Tuning a minibinder against the opioid growth factor receptor domain

The target was an opioid growth factor receptor (OGFr) conserved domain-containing protein from the fish group Euteleosteomorpha, possibly one domain of a longer chain: MEEDCVFDYDSTWDTESDGDDPAGESQARRNIRAAKDMQNYRRGYPNLTDDECSEDKMNNLQFYLNKFPSAPDDVYIDSFLKEWKNDYKRLERVHSYIQWLFPLREPGVNYMASELTKKEIEKNVDAKRRLVESYELMLGFYGIRLVNKETGEVMRADNWKERFGNLENMHNNLRITRILKSLGELGFEHYQAPLVRFFLEETLVKKTLSSVKRSVLDYFLFAVLDKQKRQELVRFAYLNFEPKDKFVWCPRKILKQFKKAEKRPDTVGNEDGKDEVCSQGKIPQIYDNANLNC

The starting binder had 83 residues: MISFDELKRLFFDFISDVDYSPLSQLANESLDDDDDVDAFMRLLRRKRAGESFDNLSPRERRVIRKMSRIIARNFPSFREALR

This is the structural model for those sequences.
């Protein structure tokens, strides 16, 4: 049965089969490289040789236990969380810490940081606490506050205006992509959708963070492992994206469903002509000021 | 002001020290021309394969200059190395 395209927003769609509308469209550009990168992440990087249970290179776990320092910075995590918190110039300038705070399995150069697994985080209360504190530290650096540690809900921090200016530097978008990926790999996937929703609102609705808009749509959105949450976020992005004909972040089959759902029945209650009936039931009496005590 | 040969050395040192995925995202989001993205990703793969860069095409030289400006704008450590 062909149900694959209804519930899977992570596949790249076939643009050659749908590219037959030259009159109505400037060429919508699909970022196939971004889609492929994020699909590999969601699938666990299937081309890596994976030793999840055998290799006990626990440097990153020992770092999270405050028993091993980062490299090359030579900083223990408790010292980092205390001394670098609010030191925004240092957080901006130094890049190496992000791999220790938010480890990933990725193809690439050999690094000192080792992998930290979901199973090890689940076993250790102190490691969980430090991961949440690391997340809060980075959110604060970006002008965001974690409102609820259970749900992952976030909101603007008091200093958001100043800190959003920092997100004009592209390397911070790279860090946020890593943070989202790492949260998913370490068992904190419930933090992903609230953060992505925050960025979608700030870029598409409030328009206070336009420098991040491309990364939100190409990368952050597709880091969300929960398929249902990812689908809801794609729909939210579509509903708030302008112009609609340039929206390219879902399969065409799903996009057609979104377009059908936008069609609304007209309210035809006043079509009986110009009669007096329409004038009587429309007064908003609750705004009569004295009705609600009140 | 630095020579192209010195820029080339700093550029290749930098891309050797950064993970593949961040460099891919940076190029993909910073370069307007798909051919420039392809050229950058080819340079990255060749560097990781241990190749020499004694003979660079005009496009490769342009991409190194473009990406170096983008990297300097976004990575203070590279910006400091350019001084």
């Amino acid at each position: 049965m062909e149900e694959d395209c209804v519930f899977d927003y992570d596949s790249t769609w076939d643009t050659e089969s749908d590219g037959d509308d030259p009159a109505g469209e400037s060429q919508a550009r699909r970022n196939i490289r971004a889609a492929k990168d994020m699909q590999n992440y969601r699938r666990g990087y299937p081309n890596l040789t994976d030793d999840e249970c055998s290799e006990d290179k626990m440097n990153n776990l020992q770092f999270y236990l405050n028993k091993f320092p980062s490299a090359p910075d030579d900083v223990y995590i408790d010292s980092f969380l205390k001394e670098w918190k609010n030191d925004y110039k240092r957080l901006e300038r130094v890049h190496s810490y992000i791999q220790w705070l938010f480890p990933l399995r990725e193809p690439g150069v050999n690094y000192m940081a080792s992998e930290l697994t979901k199973k090890e985080i689940e076993k250790n209360v102190d490691a969980k606490r430090r991961l949440v504190e690391s997340y809060e530290l980075m959110l604060g650096f970006y002008g965001i506050r974690l409102v609820n540690k259970e749900t992952g809900e976030v909101m603007r921090a008091d200093n958001w205006k100043e800190r959003f200016g920092n997100l004009e530097n592209m390397h911070n978008n790279l860090r946020i992509t890593r943070i989202l990926k790492s949260l998913g790999e370490l068992g904190f996937e419930h933090y992903q959708a609230p953060l992505v929703r925050f960025f979608l609102e700030e870029t598409l609705v409030k328009k206070t963070l336009s420098s991040v808009k491309r990364s939100v749509l190409d990368y952050f959105l597709f880091a969300v492992l929960d398929k249902q949450k990812r689908q809801e976020l794609v729909r939210f992005a579509y509903l708030n994206f302008e112009p609609k004909d340039k929206f390219v972040w879902c399969p065409r089959k799903i996009l057609k469903q979104f377009k059908k759902a936008e069609k609304r029945p007209d309210t035809v209650g006043n079509e009986d002509g110009k009669d007096e009936v329409c004038s009587q039931g429309k007064i908003p009496q609750i705004y009569d000021n004295a009705n609600l005590n009140c | 002001m630095i020579s192209f040969d010195e820029l080339k050395r700093l550029f290749f040192d930098f891309i050797s020290d950064v993970d593949y995925s961040p460099l891919s995202q940076l190029a993909n989001e910073s370069l307007d021309d798909d051919d420039d993205v392809d050229a950058f990703m080819r340079l990255l793969r060749r560097k990781r394969a241990g190749e020499s860069f004694d003979n660079l095409s005009p496009r490769e030289r342009r991409v190194i200059r473009k990406m170096s400006r983008i990297i300097a704008r976004n990575f203070p450590s590279f910006r400091e190395a350019l001084r």

The site combined a nonpolar patch, formed by target M170, L174 and Y219, with charged residues such as R33, D37, E106 and R214, and a loop around V109. The binder's second helix supplied much of the interface. All structures and binding effects here came from computation, not experiment. Each trial altered the best design so far, called the template.

The first trial made N28->D in the binder's second helix, and predicted binding fell relative to the template. The asparagine had hydrogen bonded to target Y219 and, through its backbone, to R214. Aspartate is similar in size but negatively charged. The variant could not be placed reliably on the target, so the cause remained unclear.

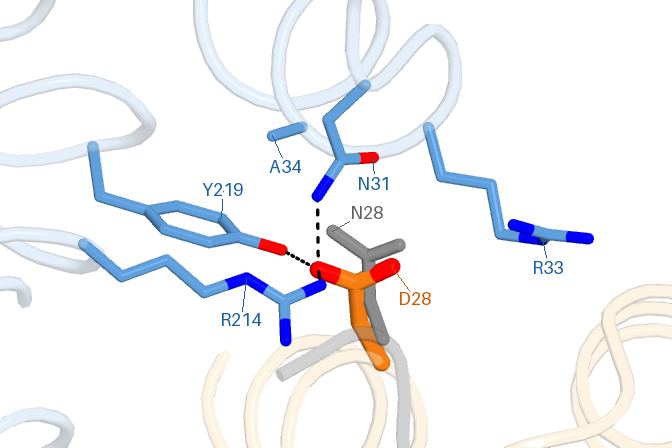
Binder N28->D near target R33, R214 and Y219, with the old side chain gray, the new one orange and target residues blue. Dashes in these pictures mark polar contacts in a single prediction; a bond that most other predictions lack is treated as absent in the text.

Q25->W, a turn earlier in that helix, was expected to weaken the complex greatly. Glutamine had rested against target L174 and Y219 while hydrogen bonding to T177. No dependable docking emerged for tryptophan, whose rigid rings probably could not reproduce that mix of packing and polar contact.

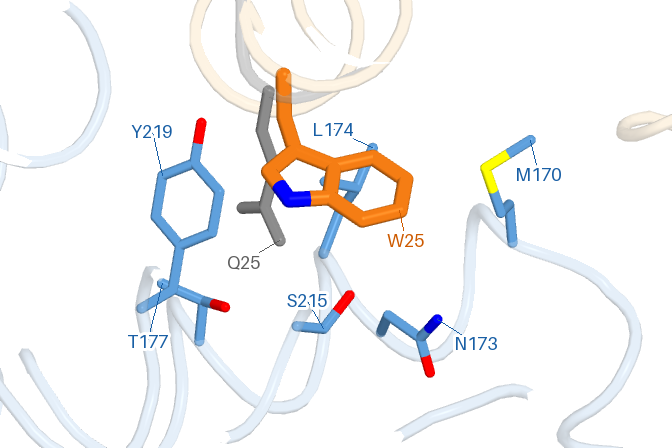
Binder Q25->W among target L174, T177 and Y219.

For E80->Q, in the binder's fifth helix, the predicted change in binding was negligible. Glutamate had only grazed target R93, and glutamine made no lasting contact. The charge apparently contributed little in this template.

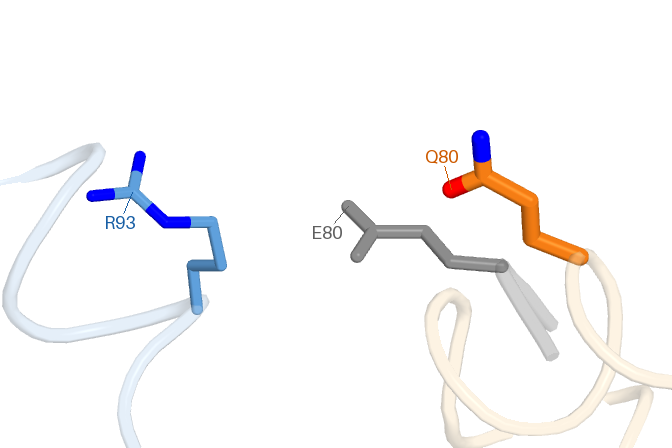
Binder E80->Q beside target R93.

Pairing V18->N with S30->A left predicted binding about level. In the loop before the binder's second helix, valine had brushed target V109, and asparagine brushed Q99 as well. Within the helix, alanine settled against target M170, which serine had hardly reached. The backbone of binder D17 also gained a hydrogen bond to target Q99, but these additions brought no net advantage and the pair was dropped.

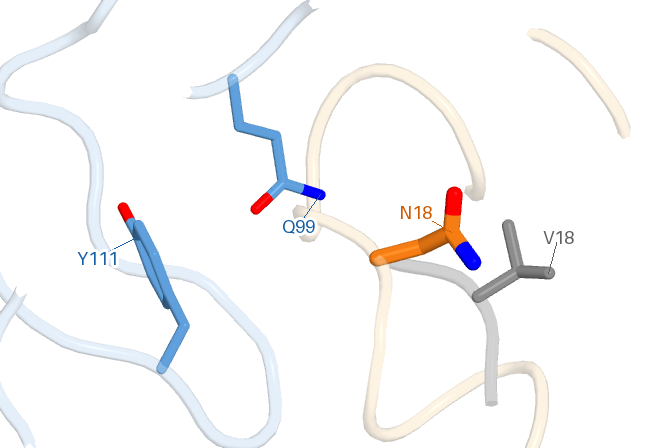
Binder V18->N with target Q99 and Y111.

E29->D and V37->Q, in the second and third helices, were together expected to weaken the complex. Glutamate had stretched across target M170, R214, S215 and Y219, hydrogen bonding to S215, while valine had leaned on target R33. The variant's placement was uncertain. A shorter reach at position 29 could have cost packing, but the valine substitution might equally have been responsible.

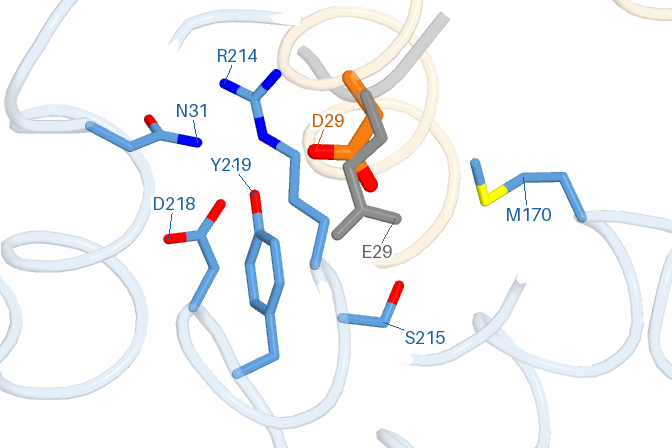
Binder E29->D near target M170, R214, S215 and Y219.

With Q25->S, the computed change was a large decrease in binding, and no trustworthy complex emerged. Serine can hydrogen bond, but was probably too short to reach target T177 and cover L174 and Y219 as glutamine had. A small polar residue had now fared as poorly as a bulky aromatic one.

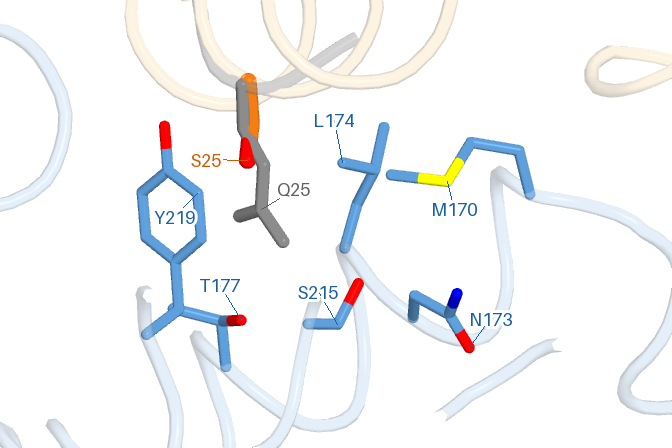
Binder Q25->S, overlaid on the template's pose, with target L174, T177 and Y219.

Combining D17->G with N28->D kept predicted binding roughly flat, and the template stayed. Glycine, in the binder's first helix, lightly touched target Q99, where aspartate had made no stable contact. Binder D28 kept the bonds to target Y219 and R214, adding a hydrogen bond to N31 and a salt bridge with R214. However, it lay near the target's negative D218, and hydrogen bonds from binder S24 to target D37 and from the binder E29 backbone to target R214 disappeared. The glycine seemed to offset the cost of N28->D alone, though the contacts did not show how.

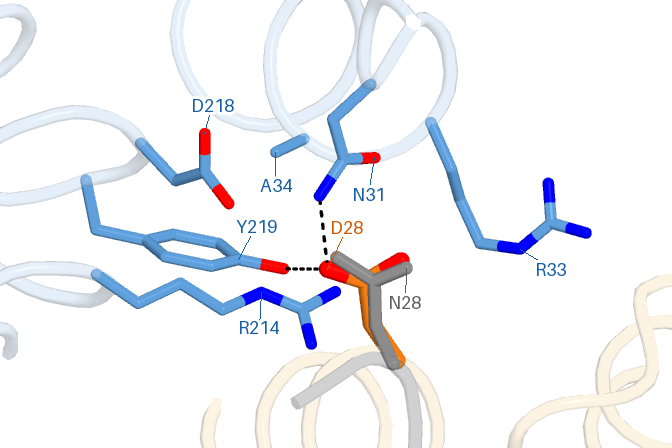
Binder N28->D with target N31, R214, D218 and Y219.

D38->W with F75->I was expected to weaken the complex. Binder D38, in the third helix, had formed a salt bridge with target R33, and binder F75, in a later loop, had nestled against target H95 and H171. Losing either the charge pair or the aromatic ring could have mattered, but the variant had no reliable binding geometry and neither substitution was tried alone.

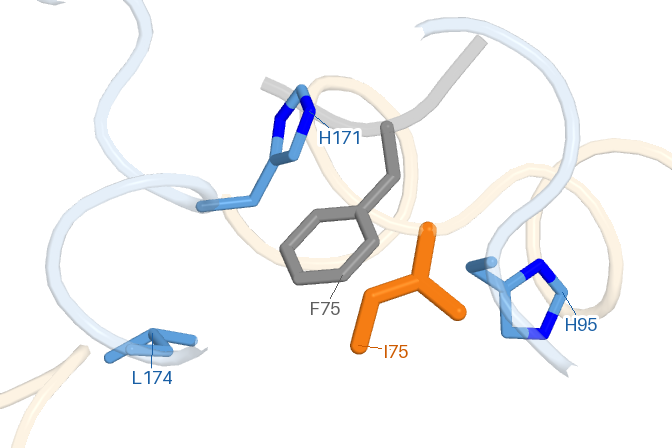
Binder F75->I beside target H95, H171 and L174.

For S24->R, in the second helix, the predicted change was a large increase in binding, and the variant became the template. Serine had hydrogen bonded to target D37. Arginine lay against D37 and formed salt bridges with both it and target E106, which likely outweighed the nearby positive charge of target K181. Binder S21 lost its hydrogen bond to E106, but binder Y20 gained packing against target V109, and binder N28 and R48 gained hydrogen bonds to target N31 and G108, respectively.

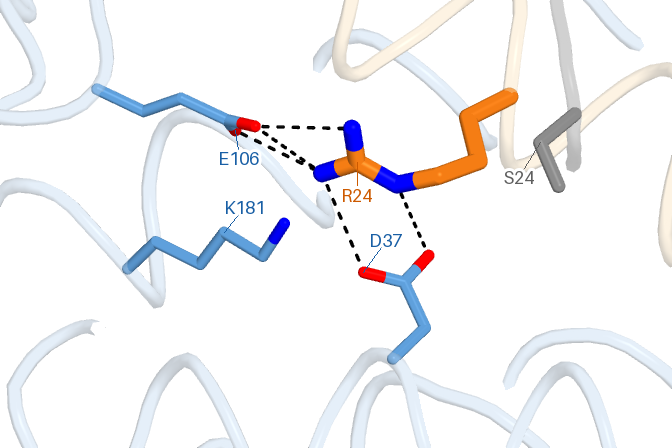
Binder S24->R among target D37, E106 and K181.

I15->L, in the first helix, left predicted binding about even with the new template and was not kept. Both isomers merely skimmed target V109. New contacts from binder D17 to target Q99 and from binder V18 to target H95 made no evident difference.

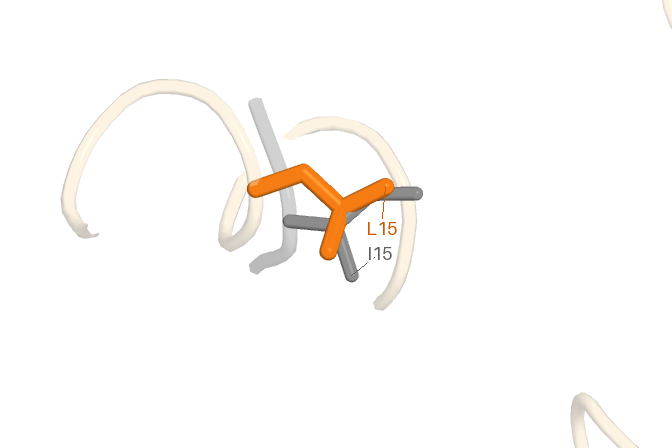
Binder I15->L, with no target residue near enough to draw.

Q25->F together with N28->T was expected to weaken the complex severely. The pair removed the second helix's amide side chains that hydrogen bonded to target T177 and Y219, and no convincing bound arrangement was found. Phenylalanine cannot replace glutamine's hydrogen bond, which fitted the earlier results at position 25, although threonine may have shared the blame.

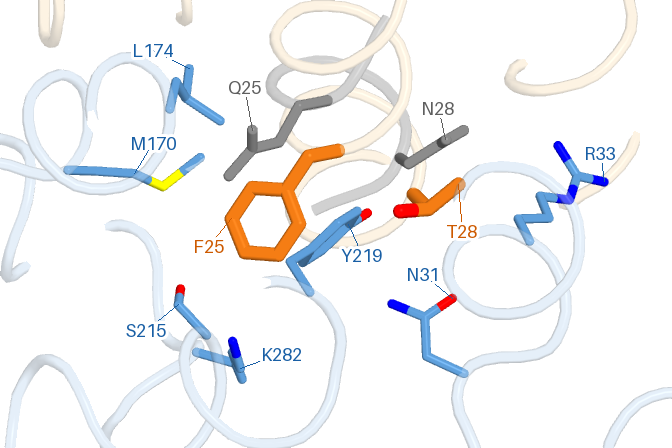
Binder Q25->F and N28->T near target N31, R33, L174 and Y219.

With V18->L and E29->M, predicted binding rose, and both entered the template. The backbone of binder L18 hydrogen bonded to that of target V109, which valine had only grazed. Methionine gave up glutamate's hydrogen bond to target S215 but packed along target M170, R214, S215 and Y219. It plausibly helped by staying long while removing a negative charge near target D218, though the two substitutions were not separated.

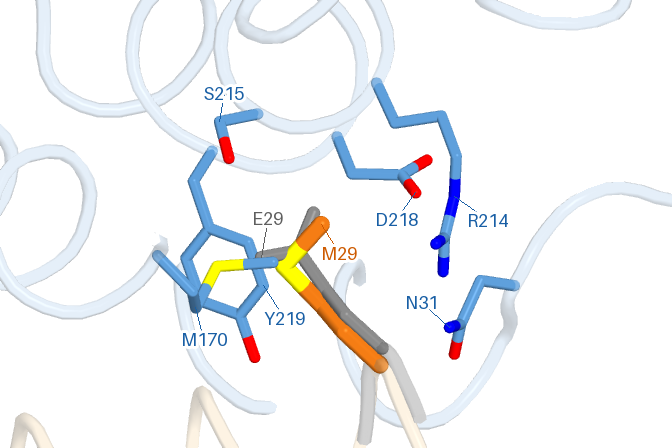
Binder E29->M with target M170, R214, S215, D218 and Y219.

For R48->A, in the third helix, essentially no change in binding was predicted, and the template kept arginine. That side chain had lain against target P107, V109 and Y111. Alanine made no persistent contact, and the backbone bond between binder L18 and target V109 also vanished, suggesting that these interactions were dispensable.

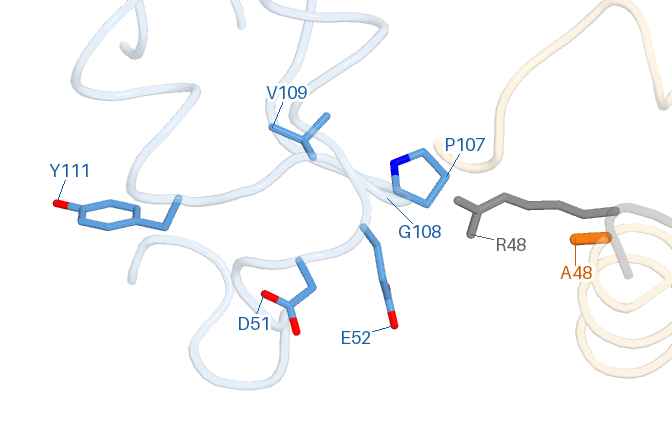
Binder R48->A by target P107, G108, V109 and Y111.

I15->V with P22->T was expected to strengthen the complex, and both were kept. Binder residue 15 still only brushed target V109, and threonine, early in the second helix, sat against target L174 as proline had. Binder L18 gained packing with target H95, while binder D19 and Y20 lost theirs with target G108, and binder L44 with target V109. These shifts did not clearly explain the gain or assign it to either substitution.

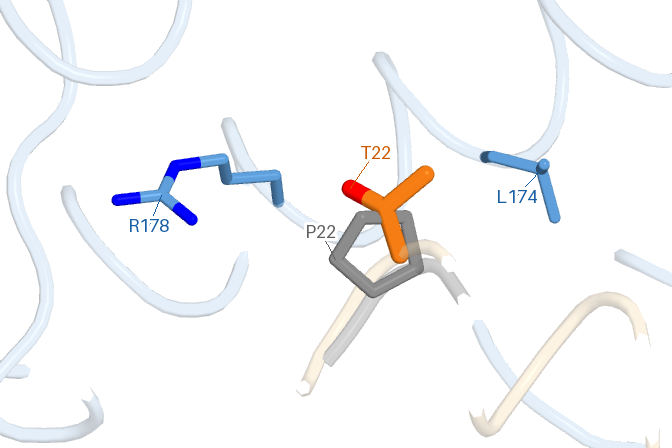
Binder P22->T beside target L174 and R178.

That variant was the best overall, carrying I15->V, V18->L, P22->T, S24->R and E29->M. Its interface was modelled with confidence, and its predicted binding was far better than at the start.

The final sequence was: MISFDELKRLFFDFVSDLDYSTLRQLANMSLDDDDDVDAFMRLLRRKRAGESFDNLSPRERRVIRKMSRIIARNFPSFREALR

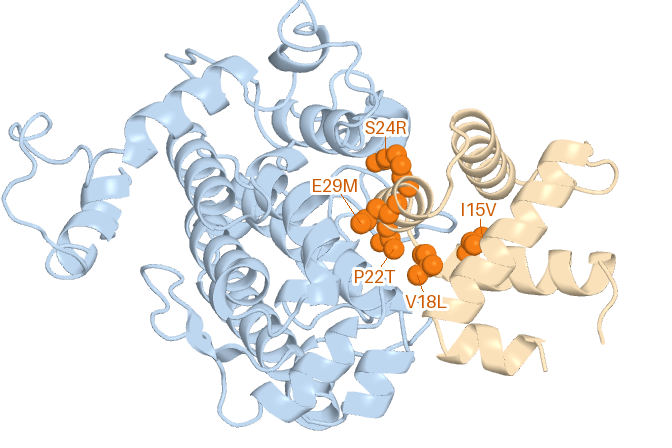
The final complex, with the target pale blue, the binder pale orange and the substituted side chains as orange spheres.

The predictions favored an interface carried by the binder's second helix. The clearest preferences were a long, positive arginine at position 24, reaching target D37 and E106, and glutamine at 25, packing against target L174 and Y219 while bonding to T177. Asparagine suited position 28, next to target Y219. A long, uncharged methionine at 29 was favored alongside leucine at 18, as was threonine at 22 alongside valine at 15. Around this core, the best design retained salt bridges from binder D19 and D38 to target R178 and R33, and the ring of binder F75 against target H95 and H171.

Above all, the predictions argued against aromatic or very short side chains at binder position 25. They also disfavored N28->D alone, E29->D with V37->Q, and D38->W with F75->I. Extra contacts at the margins were no guarantee of better predicted binding, and the largest gain came from giving the target's acidic residues a positive partner long enough to reach them.